A protein surface that mixes charged side chains with leucines poses a double problem: a binder must cover the greasy parts without burying charges unpartnered. The target here, an XRE-family DNA-binding transcriptional regulator from Actinomycetes, offered such a site, largely helical, and the binder was a nanobody, numbered sequentially along its chain. All structures and binding effects described were computed, and none was measured.

Target sequence: MRTISMQWNLRQVMADRGLFQTSQLLPLLEERGIHLTREHVYRLVTKPPQRLNTDVFVALCDALGCTPNDLVVPVVEQRPAAKTGTTDSGPKIGSLRPVRAKVRRPDGA

Starting nanobody: QVQLVESGGGLVQPGRSLRLSCAASGYPGYINYMAWYRQAPGKQRELVASILGDKYTNYADSVKGRFTISRDNGKNTVYLQMNSLKPEDTAVYYCNVNSKRYWGQGTQVTVSS

Folding the sequences together gives this model.
Amino acid sequence: MRTISMQWNLRQVMADRGLFQTSQLLPLLEERGIHLTREHVYRLVTKPPQRLNTDVFVALCDALGCTPNDLVVPVVEQRPAAKTGTTDSGPKIGSLRPVRAKVRRPDGA
Amino acid sequence: QVQLVESGGGLVQPGRSLRLSCAASGYPGYINYMAWYRQAPGKQRELVASILGDKYTNYADSVKGRFTISRDNGKNTVYLQMNSLKPEDTAVYYCNVNSKRYWGQGTQVTVSS
């Protein structure tokens, strides 16, 4: 059984660009035709949205100079069907441990 | 696809200045976030400076007051003015756009007597 959730990176992407106050996002969105209240923008920055308007989503990407993948990272947890540890050959999708930690070596030497 | 061309690197004595530039092409429209990173031998690539639009700048502590990032208004060209260069600034300098996805090939800056 797969459990799927989302890591919402808006605050981190803003911080990487020197935008440390949520109010700074408001004029950037207004320049792109997105008219949200200050309270709405605060909630957008501080909590993962359950529903996100695609016009808002692409405006965020343009305003911050990032891609959708920078804002939304799927998190997939795979639970064993009947028993834990009985089959380690299961898919490694979304398991953070095995994707990077597969001891995948950089190519080359 | 997106191409980034850095220029302006070189060998200079400590205390001197260099100005780096980077032109981005192949991106549809205006690139709102542009940045300079650097990588010294044996070290991880680190952010030096970034600019969002033409208003919001961010600098590594090690370069504040000495380096200035700027861009042509409305253009996809970014500059890094590097004053009071120190041997510790020796690195390959990379232009970056779009959250570390697109990188130039780098320009070498060497600060030594």

In CDR1, Asn32 hydrogen-bonded to the backbone of target Asp62 and Ala63, and Tyr33 lay against target Arg17 and Gly65. In CDR2, Leu52 met target Arg17, Leu19 and Leu64, while Tyr56 and Asn58 rested on target Leu19 and Gly18, respectively. In CDR3, Ser99 hydrogen-bonded to target Arg17 and Asp70. Each mutant was compared with the parent, the best design up to that point.

The predicted outcome of Tyr33Ala/Ser99Ile for engagement of the target was a loss. No reliable pose emerged. Alanine removed the ring covering target Arg17 and Gly65, and isoleucine removed the hydroxyl serving target Arg17 and Asp70, so either could have been responsible.

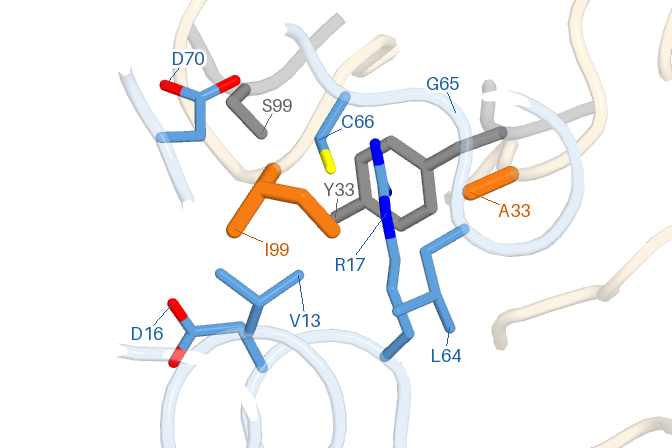
Tyr33Ala/Ser99Ile near target Arg17, Gly65 and Asp70, with old side chains gray, new ones orange and target residues blue. Only one of the repeated predictions is pictured each time, with dashes for its possible hydrogen bonds; the text goes by what most predictions agree on, which may be fewer bonds.

Where Ser50Gln/Ser99Gly/Arg101Asp was made, predicted affinity climbed, and this mutant became the parent. In CDR2, the longer Gln50 lay along target Arg17 and hydrogen-bonded to its backbone, where serine had only grazed it. Gly99 gave up the serine's hydrogen bonds, and Asp101 lost a faint contact with target Thr67. As the pose shifted, binder Asn98 replaced Tyr33 against target Gly65, and Lys100 engaged target Thr67. No single substitution could be credited.

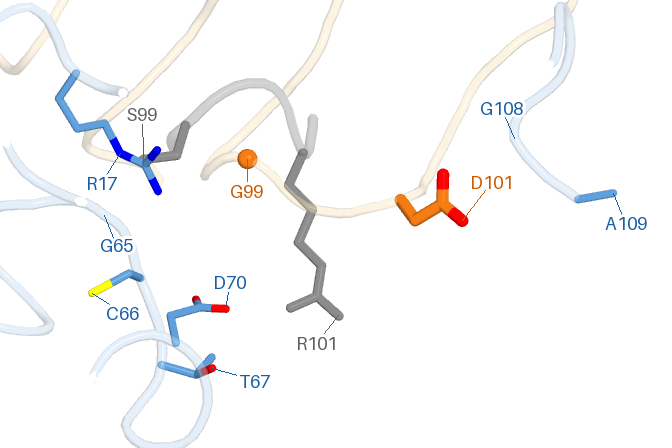
Ser99Gly and Arg101Asp near target Arg17, Thr67 and Asp70.

On the matter of Leu52Phe/Asn98Ser, predicted binding suffered badly. The mutant could not be placed with confidence. Leu52 had nestled among target Arg17, Leu19 and Leu64, where a rigid ring may have fitted poorly. Asn98 had touched target Gly65 and made a backbone hydrogen bond with target Arg17, so its replacement was also suspect.

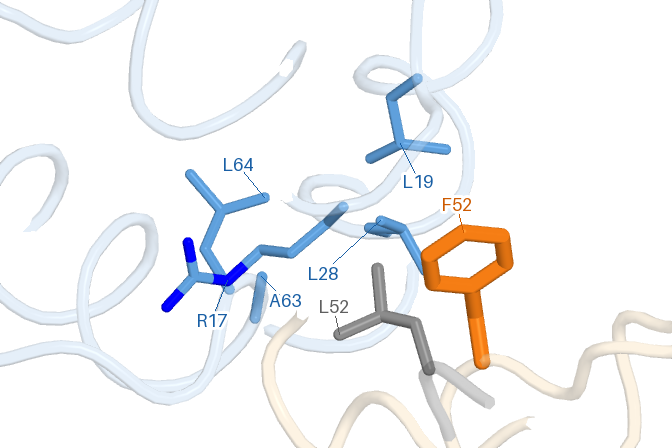
Leu52Phe among target Arg17, Leu19 and Leu64.

The computed result of Asn32His/Asn58Thr was a large loss, without a dependable pose. Asn32 had bonded to the backbone of target Ala63, whereas Asn58 merely brushed target Arg17 and Gly18. A bulky imidazole close to the target's main chain seemed the likelier problem, though it was not tested alone.

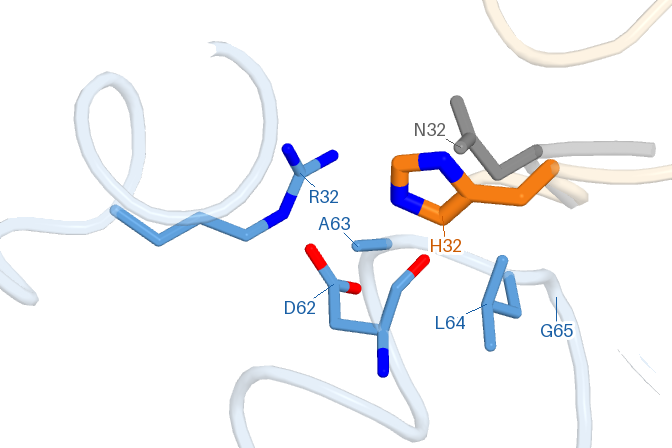
Asn32His near target Asp62 and Ala63, laid onto the parent's pose.

With Asn58Leu, predicted affinity was essentially preserved, and the parent was retained. The pose moved, but leucine only skimmed target Gly18, much as asparagine had. A hydrophobic side chain apparently gained little with so little to cover.

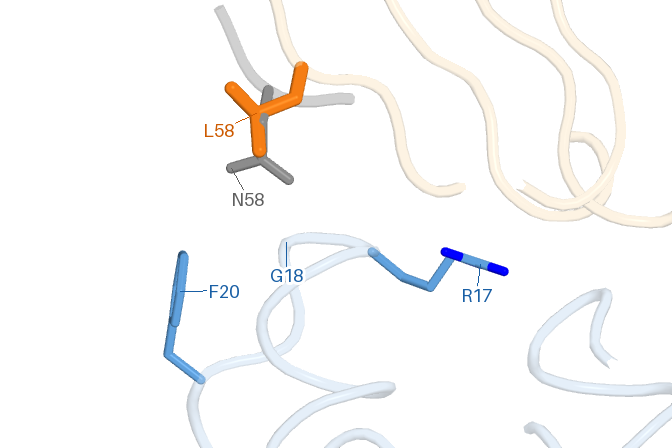
Asn58Leu near target Arg17 and Gly18.

As for Asn32Phe/Tyr33His, modelled binding suffered severely, and no credible pose was found. The phenylalanine side chain could not replace the hydrogen bond to target Ala63, while histidine offered target Arg17 a smaller ring than tyrosine had.

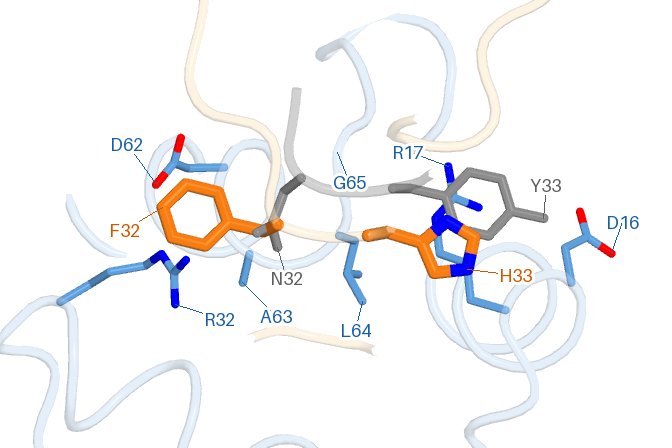
Asn32Phe/Tyr33His near target Arg17, Asp62 and Ala63.

The predicted outcome of Asn32Ser/Tyr33His was an improvement, and both substitutions were carried forward. Ser32 bonded to the backbone of target Asp62 instead of Ala63, and His33 stayed against target Arg17. A shift in pose brought binder Lys55 onto target Pro27 and Leu28, while Gln50 lost its hydrogen bond and Lys100 left target Thr67. This mutant differed from the preceding one only at position 32, so serine clearly outperformed phenylalanine there, probably by being small and polar.

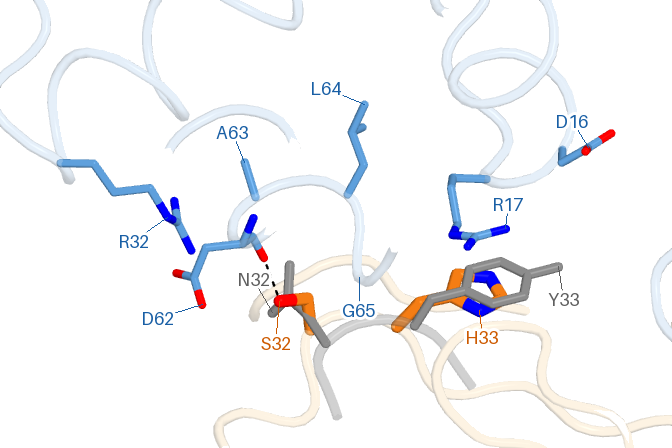
Asn32Ser/Tyr33His near target Arg17, Asp62 and Ala63.

Where Ser32Asn/Asn98His was made, predicted affinity fell steeply. Asn32 bonded to the backbone of both target Asp62 and Ala63, and His98 touched target Gly65 and Cys66 but lacked the backbone bond to target Arg17. The binder shifted, gaining contacts through His33 and Gln50 while pulling Lys55 off target Pro27 and Leu28, and Tyr56 off target Leu19. The new contacts apparently could not repay those surrendered, notably in CDR2.

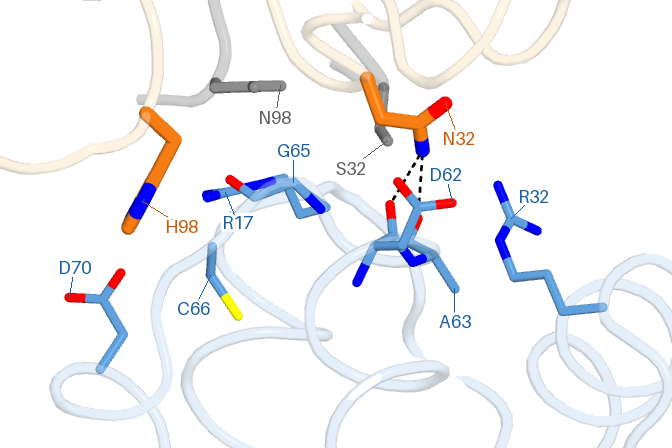
Ser32Asn/Asn98His near target Arg17, Asp62, Ala63 and Gly65.

In the case of Leu52Tyr/Gly99Glu, computed binding suffered greatly. The nanobody adopted a different pose, with Tyr52 on target Asp16 and Arg17, away from the leucines that Leu52 had covered. Glu99 found no lasting partner, although glycine had been close to target Arg17. For a second time, a ring at position 52 accompanied a large loss, again alongside another substitution.

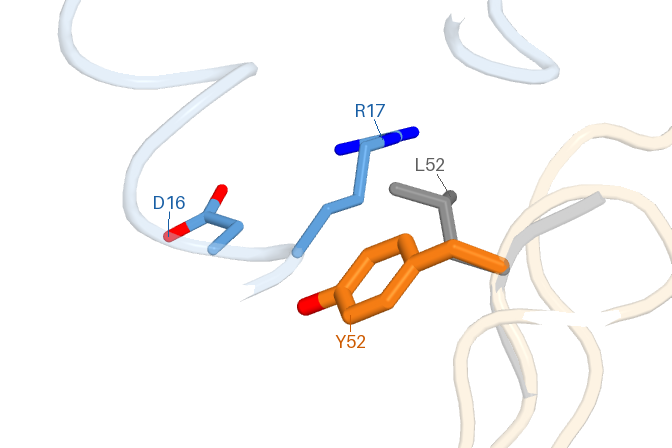
Leu52Tyr near target Asp16 and Arg17, with the parent laid onto the new pose.

The predicted effect of Tyr56Glu/Asn98Tyr on engagement was a large loss, and the pose was unresolved. Tyr56 had spread over target Leu19, Gln24 and Leu28 and bonded to the Gln24 backbone, a largely nonpolar setting ill suited to a carboxylate. Tyrosine at 98 also added bulk beside target Gly65.

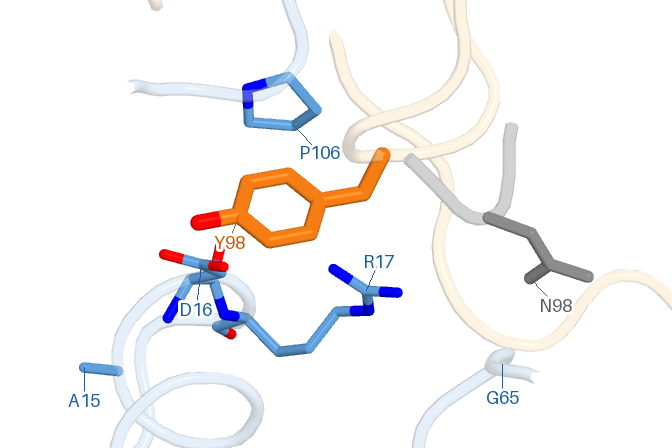
Asn98Tyr near target Arg17 and Gly65, laid onto the parent's pose.

With His33Tyr/Lys55Glu, expected affinity dropped sharply, leaving no trustworthy pose. Lys55 had laid its hydrocarbon stem over target Pro27 and Leu28 and formed a salt bridge with target Glu31. Because tyrosine at 33 had sat against target Arg17 in earlier parents, repulsion between Glu55 and target Glu31 was the more plausible cause.

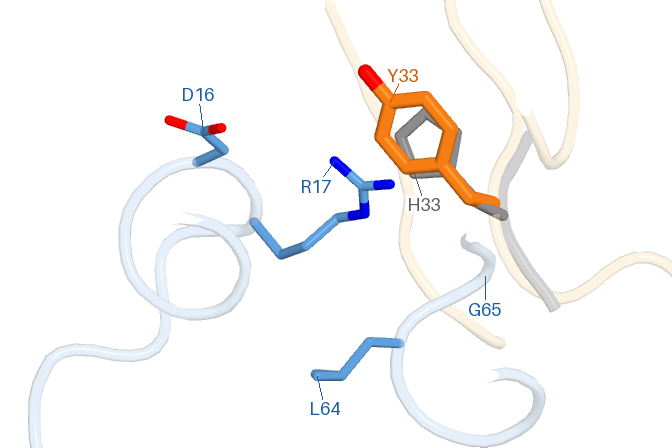
His33Tyr near target Asp16 and Arg17.

On the matter of Gly99Val, predicted binding improved, making this the parent. With some adjustment of the pose, valine settled against target Arg17, which glycine had scarcely reached. Arginine has a nonpolar stem that a compact hydrophobic group can cover, and this probably explained the gain. The earlier isoleucine here had come with removal of the ring at 33, so it was no clean counterexample.

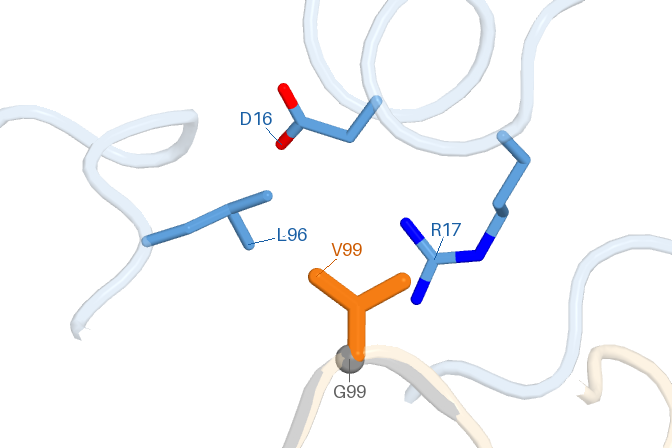
Gly99Val near target Asp16 and Arg17, with the parent laid onto the new pose.

The modelled outcome of His33Arg/Asp101Glu was a large loss, with no convincing pose. Asp101 had held no persistent contact, but His33 had rested on target Arg17. Setting one positive charge against another was therefore the likelier fault.

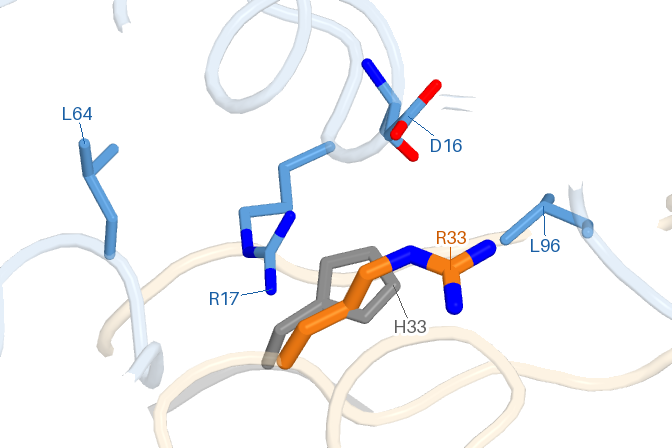
His33Arg near target Asp16 and Arg17, laid onto the parent's pose.

Where Gln50Ser/Val99Ser was made, predicted affinity slipped. Both original side chains had pressed against target Arg17, and both serines only grazed it. Their separate effects were unknown, but the result supported the value of covering this arginine.

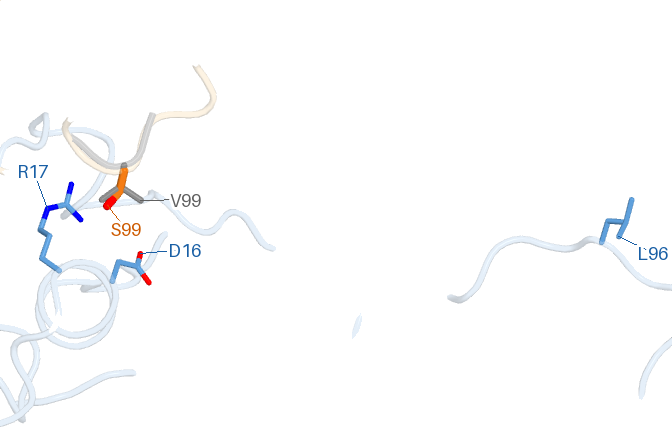
Val99Ser near target Asp16 and Arg17.

As for Tyr56Val/Asn98Asp, computed binding suffered heavily, and the mutant had no well-defined pose. Valine lacked the tyrosine's reach across target Leu19, Gln24 and Leu28, while aspartate introduced a charge beside target Gly65.

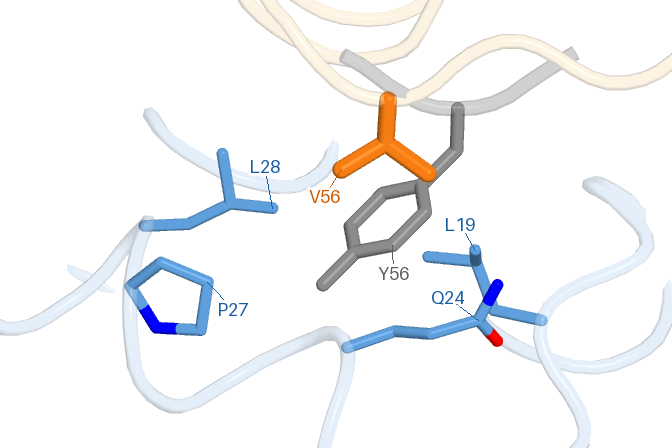
Tyr56Val near target Leu19, Gln24 and Leu28.

The predicted outcome of Lys55Asn was a large loss. The short, neutral asparagine kept neither the contact with target Pro27 and Leu28 nor the salt bridge to target Glu31. As the pose shifted, binder Tyr56 also let go of target Gln24. This lone substitution suggested that the lysine both gripped the target and held its neighbor in place.

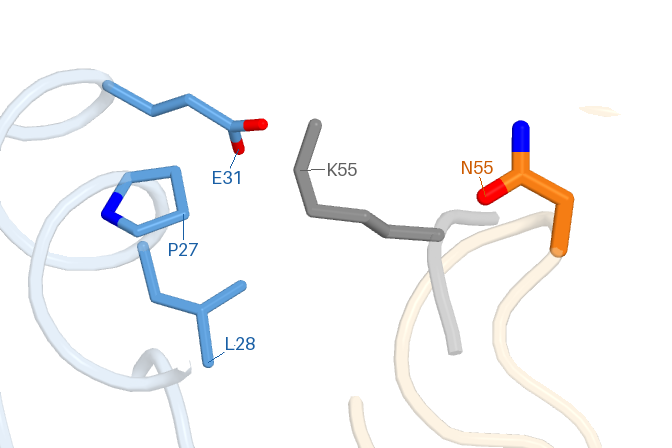
Lys55Asn near target Pro27, Leu28 and Glu31.

With Asn98Asp alone, predicted affinity slipped. Despite a shifted pose, aspartate kept the backbone bond with target Arg17 and the contact with target Gly65, so these contacts did not explain the decline. The loss was milder than with Tyr56Val/Asn98Asp, implying that removing the tyrosine had carried its own cost.

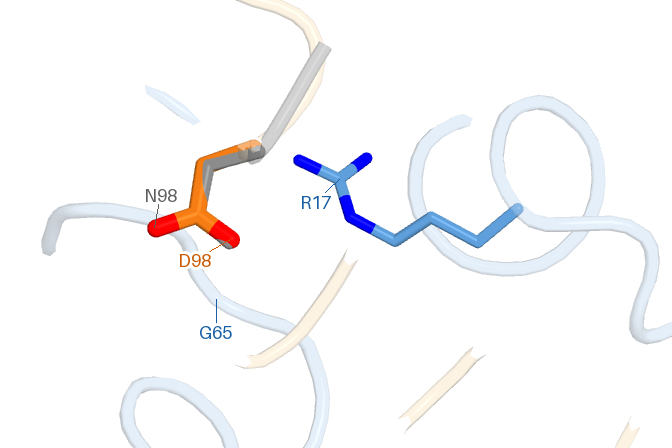
Asn98Asp near target Arg17 and Gly65.

The best design overall was thus the Gly99Val mutant, which differed from the start by Asn32Ser/Tyr33His/Ser50Gln/Ser99Val/Arg101Asp. It was predicted to bind far better than the starting nanobody, although confidence in its interface was only moderate.

Final nanobody: QVQLVESGGGLVQPGRSLRLSCAASGYPGYISHMAWYRQAPGKQRELVAQILGDKYTNYADSVKGRFTISRDNGKNTVYLQMNSLKPEDTAVYYCNVNVKDYWGQGTQVTVSS

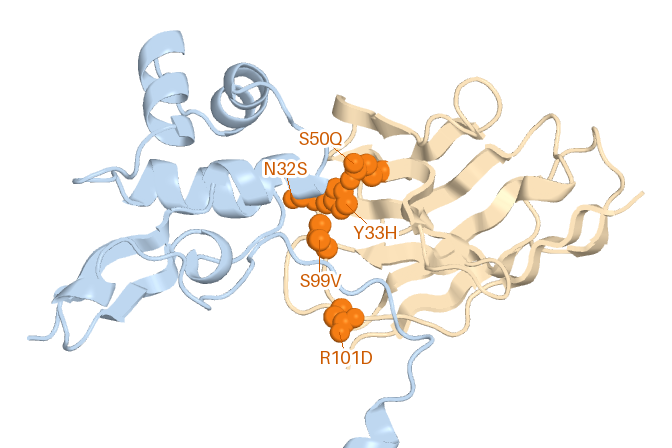
The final complex, with the target pale blue, the binder pale orange and side chains that differ from the start as orange spheres.

The predictions favored a binder that surrounded target Arg17 with uncharged side chains: a modest ring at 33, glutamine at 50, valine at 99, and leucine at 52, which also reached target Leu19 and Leu64. They favored a long cationic side chain at 55 for target Pro27, Leu28 and Glu31, and tyrosine at 56 across target Leu19, Gln24 and Leu28. Serine at 32 suited the backbone of target Asp62, neutral asparagine at 98 suited target Gly65, and Lys100 ended in a salt bridge with target Asp70. Position 58 tolerated leucine without benefit. The clearest things to avoid were a short, neutral residue at 55 and aspartate at 98. On evidence from combined substitutions, the predictions also disfavored rings at 32, 52 or 98, arginine at 33, glutamate at 55, and loss of the ring at 56.